Substitutions in a minibinder against a DUF2153 family protein

The target is a DUF2153 family protein from the TACK group: MSSAFYRYIEYLLREQKNLEEKVNTMSKAELVSLGRSLVATYEESLRGFDGWFTNFYIMDKMEEETLKDIVRNLISIGFQLLKYDRDITKAWYEMEMSEKKRMAEEEAKKKTASSIV

The starting minibinder: MSDEDQDELREEILFISAMLKLIVEIFTLMRRSPGGDPETQRELRRLVRQLEEVQEARARRRAA

This is the structural model for those sequences.
């Protein structure tokens, strides 16, 4: 289990207030990048839980209802984040296509202006 | 693009961050106290309720 992952997650936990301030000042590109990073962070948390849930000692000691609730919520959030990842990827693609279109229009304008003379 | 689109992105990031914070808190507690003593089990139930509340708040917001 990666200690770098734990340090990053601890940073997020402590910086929740700071994150609210940051997102108000972020560009769309920065928001898209952060959103993808959060999905990646969830994926790493699943690796932690997977390693933990294979530990029979822990499974045997915890209340069954609490374990069921944790697993149910992880699955539900997983489906939410999969949908979110598709939405963010679409937003990223649209930004890339919009930028390419703008650059192509600028180049076409230069070409047209050049051929008038 | 629009201010409305950016506000939606910001809101989603904050919901996801809140959910991730709670998931990490649950995992950290389970890792630190694997014996499942009564206090740990009570705190786990509390964290799970908070996680459910964040998800419900997100669902309400998206339905509006």
């Amino acid at each position: 289990m990666s200690s770098a992952f734990y340090r990053y997650i601890e940073y997020l936990l402590r910086e929740q207030k700071n994150l609210e301030e940051k997102v108000n000042t972020m560009s769309k590109a920065e928001l898209v990048s952060l959103g993808r990073s959060l999905v990646a962070t969830y994926e790493e948390s699943l690796r932690g839980f997977d390693g933990w849930f294979t530990n029979f000692y822990i499974m045997d000691k915890m209340e069954e209802e609490t374990l069921k609730d944790i697993v149910r919520n992880l699955i539900s959030i997983g489906f939410q984040l999969l949908k979110y990842d598709r939405d963010i990827t679409k937003a990223w693609y649209e930004m890339e296509m919009s930028e390419k279109k703008r650059m192509a229009e600028e180049e076409a304008k230069k070409k047209t202006a050049s051929s008038i003379v | 693009m629009s201010d409305e689109d950016q506000d939606e992105l910001r809101e989603e990031i904050l919901f996801i961050s809140a959910m991730l914070k709670l998931i990490v808190e649950i995992f950290t507690l389970m890792r630190r106290s694997p014996g499942g003593d009564p206090e740990t089990q009570r705190e786990l139930r509390r964290l799970v309720r908070q996680l459910e509340e964040v998800q419900e708040a997100r669902a309400r917001r998206r339905a509006a």

All structures and binding outcomes here are predictions, with no measurements behind them.

The first mutant makes I23M, V24E and R45Y in the starting design, which serves as the template until something outranks it. It ranks far lower, and no reliable complex emerges. In the template, binder Ile23 and Val24 on helix 1 meet hydrophobic target side chains, with Val24 against Ile9 and Leu13, while binder Arg45 on helix 2 forms a salt bridge with target Glu63. A charge in a greasy patch and a lost ion pair could both be costly, but their effects cannot be separated.

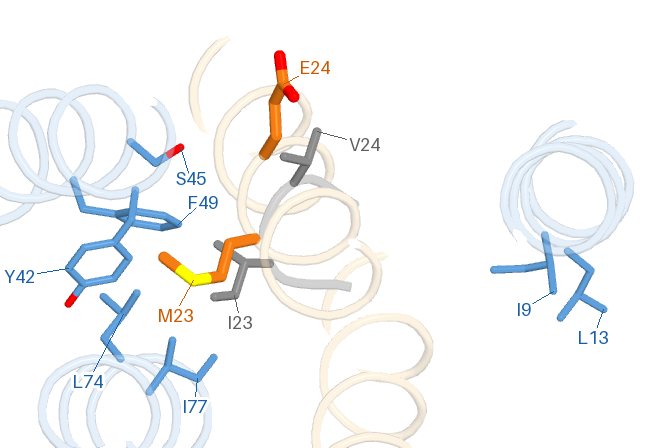
I23M and V24E, with old side chains in gray, new ones in orange, and target residues including Ile9, Leu13 and Phe49 in blue. Throughout, dashed lines are the polar contacts of just the one model drawn; the text goes by what most predictions agree on, which may be fewer bonds.

I23H alone is strongly disfavored by the calculation. Binder Ile23 nestles among target Tyr42, Phe49, Leu74 and Ile77. The mutant cannot be placed with confidence, but a polar imidazole probably finds few hydrogen-bond partners in this largely nonpolar pocket.

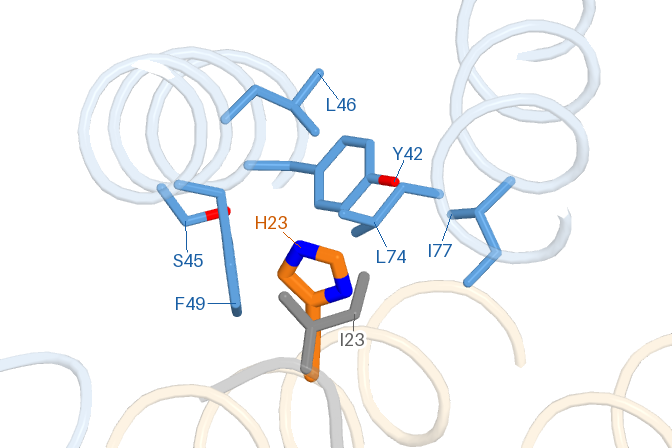
I23H among target Tyr42, Phe49, Leu74 and Ile77.

With L9V, predicted affinity decreases. Binder Leu9, early in helix 1, rests against target Lys28 and Leu31. Valine is shorter and less suited to a helix, and either property might matter, though its contacts are uncertain.

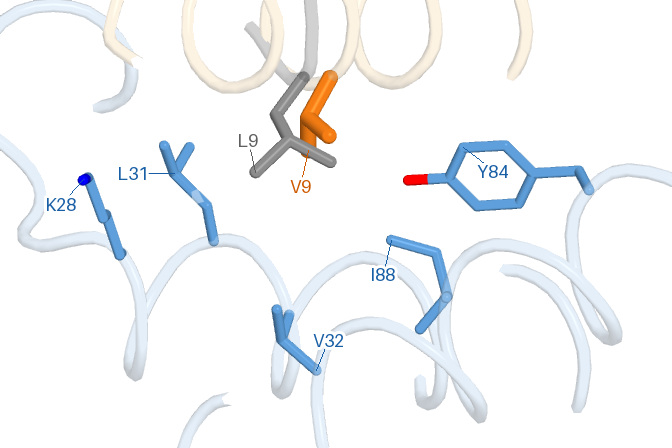
L9V near target Lys28, Leu31 and Tyr84.

F27V is predicted to impair binding severely. Binder Phe27, late in helix 1, spreads across target Met1, Tyr6, Gly48, Phe49 and Trp52. The mutant has no dependable bound model, and valine is presumably too short to reach this surface.

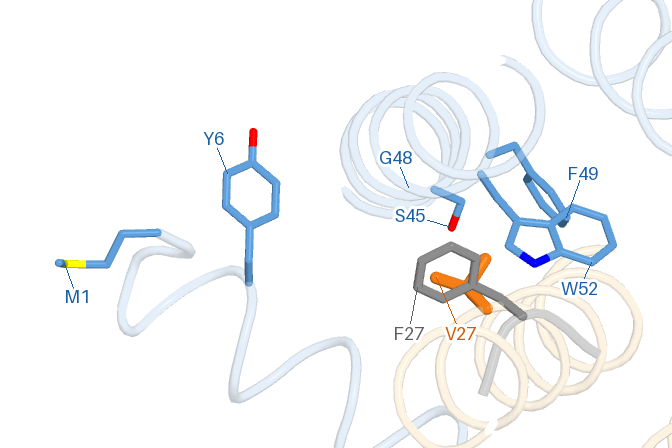
F27V with target Tyr6, Phe49 and Trp52.

Combining M1I, K21I and L51Q makes the modelled interaction much weaker and its geometry uncertain. Binder Met1 only grazes the target, binder Lys21 lies on target Leu13, and binder Leu51 contacts target Asn73 and Ile77. Trading that leucine for a polar amide may spoil its packing, although any of the substitutions could be responsible.

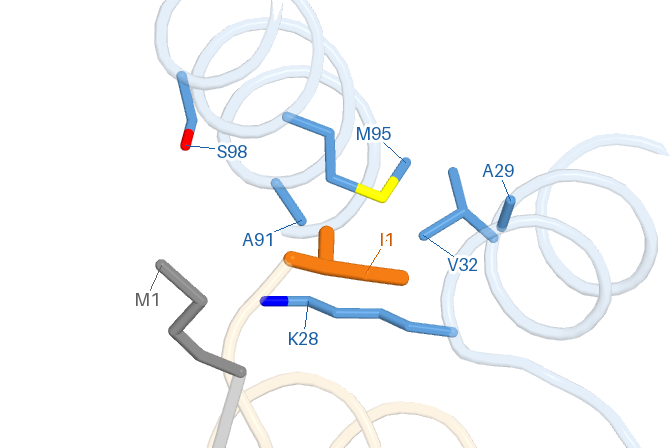
M1I, laid onto the earlier design's pose, near target Lys28 and Ser98.

A mutant carrying I16L, K21S and I26F ranks far below the template, with no convincing binding mode. Binder Ile16 fits against target Leu38, Leu81 and Tyr84, and binder Ile26 against target Phe49 and Ile70. Both replacements remain hydrophobic, so shape may be the problem, or serine may fall short of target Leu13.

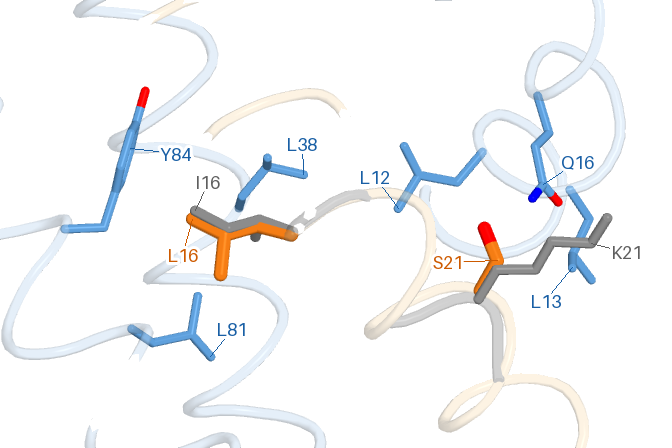
I16L and K21S with target Leu13, Leu38, Leu81 and Tyr84.

M19R is predicted to improve binding. Midway along helix 1, binder Met19 simply leans on target Ile77. Arginine keeps that contact and adds hydrogen bonds to target Asn73, Ser76 and Gln80. Its aliphatic stem and polar tip appear to suit a hydrophobic spot ringed by hydrogen-bond acceptors. Farther away, binder Leu9 shifts from target Lys28 and Leu31 to Tyr84. This mutant becomes the template.

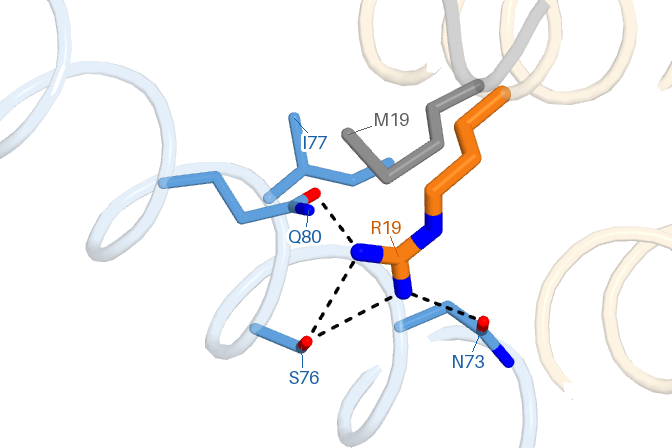
M19R with target Asn73, Ser76, Ile77 and Gln80.

On that background, L51Y sharply decreases predicted affinity. Binder Leu51 sits against target Asn73, now a partner of binder Arg19. A bulky ring might crowd this polar network, but the model is too uncertain to show it.

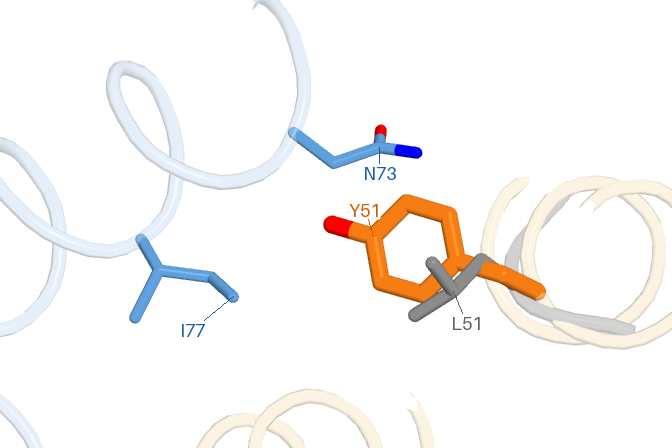
L51Y beside target Asn73 and Ile77.

F27R is favored by the calculation. In the current template, binder Phe27 touches target Gly48 and Phe49. Arginine retains the Phe49 contact, lies along target Ser45 and forms a salt bridge with target Glu44. Set beside the valine result, this suggests that the position needs reach more than an aromatic ring, and benefits from a complementary charge. F27R joins M19R in the template.

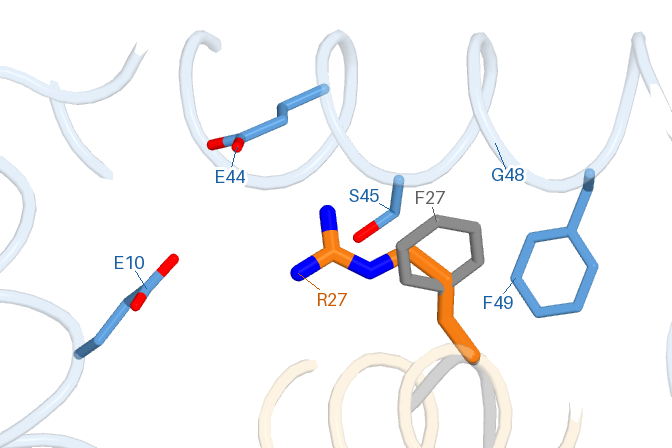
F27R with target Glu44, Ser45, Gly48 and Phe49.

M30L leaves predicted affinity about the same. Like binder Met30, the leucine contacts target Trp52 and Met62, but it misses Phe49, and binder Ser17 loses its hydrogen bond to target Gln16. The remaining hydrophobic packing seems sufficient. The template keeps methionine.

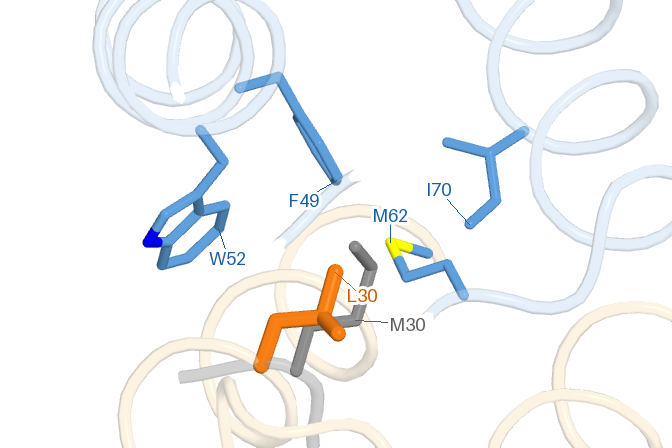
M30L near target Phe49, Trp52 and Met62.

With R10T, G35V and Q55R together, the modelled interaction gets stronger. Binder Thr10 gives up the arginine's hydrogen bonds to the backbone of target Val23 and Met26 but still touches Val23 and Leu31. In the binder's loop, Gly35 hardly meets the target, whereas Val35 settles on target Ile58 and Met62. Binder Arg55 makes no lasting contact, and the glutamine it replaces is only marginally engaged. The added loop packing is a plausible source of the gain, though no mutant isolates it. All three substitutions enter the template.

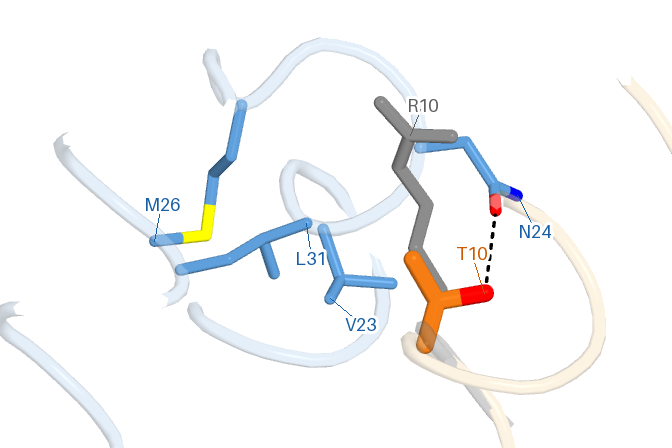
R10T with target Val23, Asn24, Met26 and Leu31.

The combination of E12D, I13F and V35F is heavily disfavored and yields no trustworthy complex. Binder Glu12 forms a salt bridge with target Lys83, and binder Ile13 tucks against target Leu34, Leu38 and Tyr84. Aspartate may be too short for the ion pair, while phenylalanine may overfill the space at binder position 13 or 35.

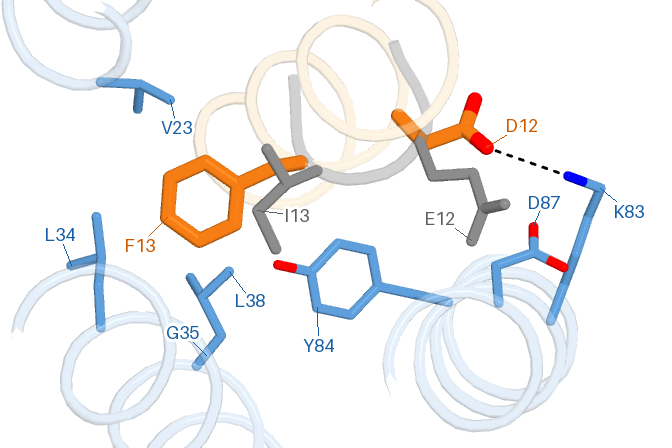
I13F and E12D with target Leu34, Leu38, Lys83 and Tyr84.

R19L, R31W and R45K jointly bring a large drop in predicted affinity. Binder Leu19 still covers target Ile77 but cannot hydrogen-bond to Asn73, Ser76 or Gln80. Binder Trp31 only brushes target Trp52, where the arginine makes firmer contact, and binder Lys45 preserves the salt bridge to target Glu63. Given the earlier gain from M19R, the missing hydrogen bonds are the likeliest cause, although the other substitutions may contribute.

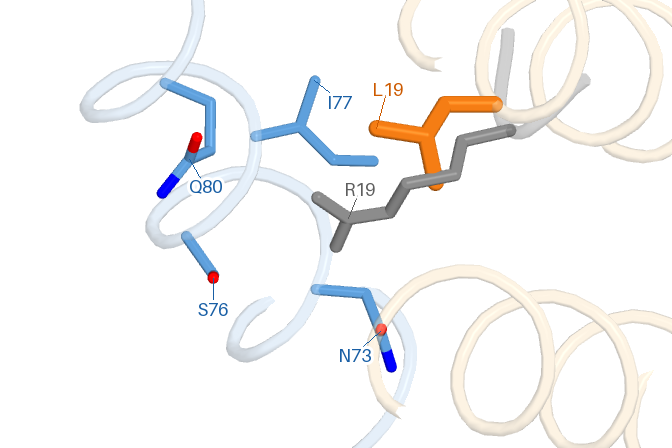
R19L with target Asn73, Ser76, Ile77 and Gln80.

The K21R mutant ranks about level with the template. Binder Lys21 runs along target Leu12, Glu15 and Gln16, donating a hydrogen bond to the last. Arginine instead contacts target Leu13 and Gln16 without that bond. These long, basic side chains seem roughly interchangeable here, and lysine stays.

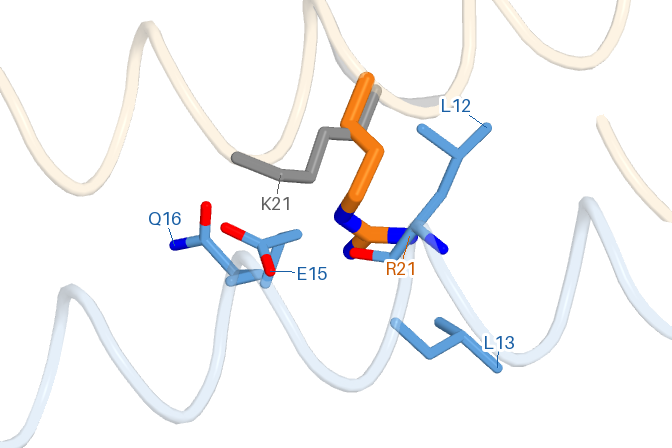
K21R near target Leu12, Leu13, Glu15 and Gln16.

L14A is predicted to impair binding greatly. Binder Leu14 lies against target Leu19, Glu20 and Val23, and its backbone hydrogen-bonds to target Gln16. The mutant's placement is unresolved, but because alanine is comfortable in a helix, lost side-chain packing is the probable explanation.

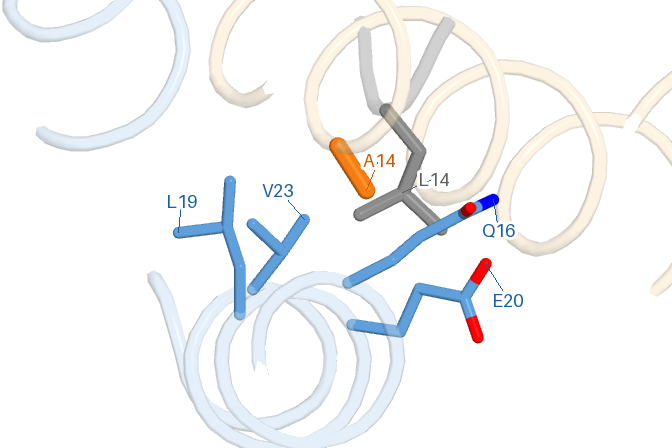
L14A with target Gln16, Leu19, Glu20 and Val23.

V35I is neither favored nor disfavored by the calculation. The larger loop residue keeps target Met62 as a neighbor and exchanges target Ile58 for Lys61. The extra carbon apparently adds little, so the template retains valine.

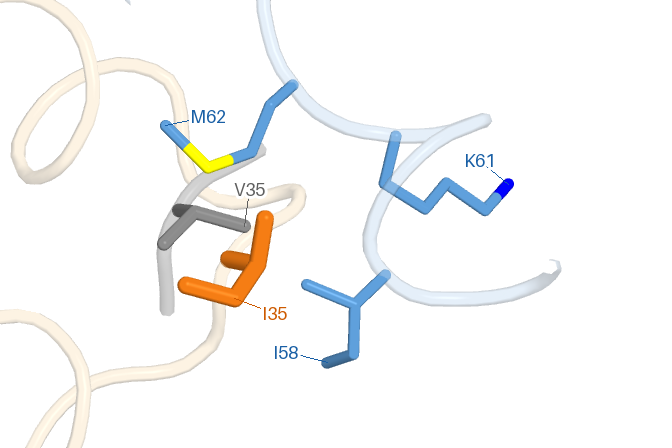
V35I near target Ile58, Lys61 and Met62.

After Q6N, R31K and L44F, the modelled interaction is essentially unchanged. Binder Asn6 loses the glutamine's hydrogen bond to the backbone of target Met26, and binder Lys31 lets go of target Trp52. On helix 2, binder Phe44 engages target Trp52, Met62 and Thr66, where leucine scarcely reaches the surface. Gains and losses may cancel, and none of these substitutions is carried forward.

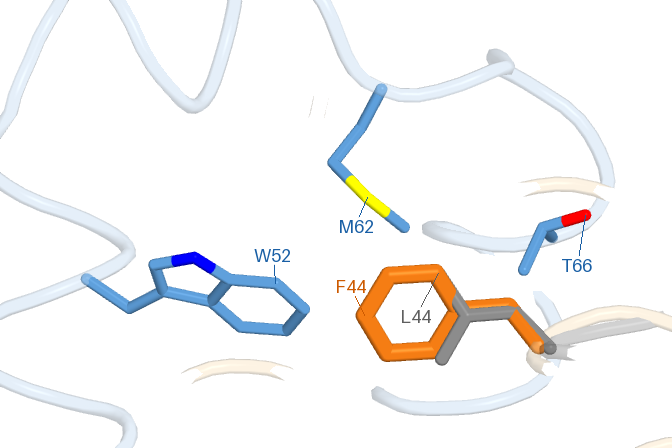
L44F with target Trp52, Met62 and Thr66.

The best design carries R10T, M19R, F27R, G35V and Q55R. It ranks far higher than the start and has a confidently predicted interface.

Its sequence: MSDEDQDELTEEILFISARLKLIVEIRTLMRRSPVGDPETQRELRRLVRQLEEVREARARRRAA

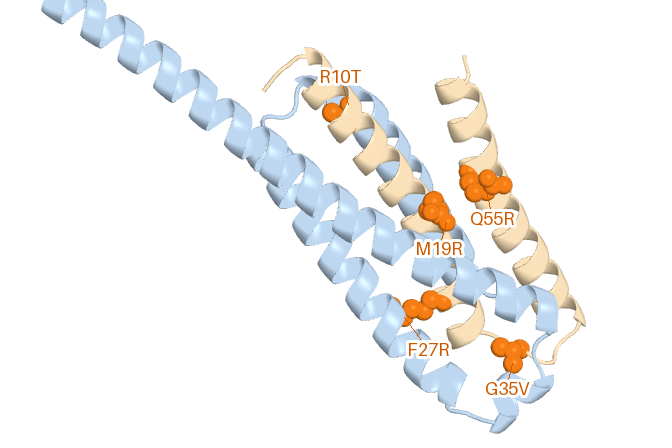
The whole final complex, with the target in pale blue, the binder in pale orange and side chains that differ from the start as orange spheres.

Against this target, the predictions favor a helix with a closely fitted hydrophobic face. Single substitutions support keeping binder Leu14 against target Leu19 and Val23, binder Ile23 against target Leu74 and Ile77, and leucine over valine at binder position 9. Binder Ile13, Ile16, Leu20 and Ile26 complete that face, although none is tested alone. Methionine or leucine serves at binder position 30, and valine or isoleucine at loop position 35, both beside target Met62.

Around this core, the calculation prefers long side chains that can pack while reaching polar partners. The clearest cases are binder Arg19, facing target Asn73, Ser76 and Gln80, and binder Arg27, facing target Glu44. Binder position 21 accepts either lysine or arginine. The predictions argue against small side chains at binder positions 14 and 27, a polar ring at 23 and a bulky ring at 51. Less directly, they also argue against giving up the hydrogen-bonding tip at 19.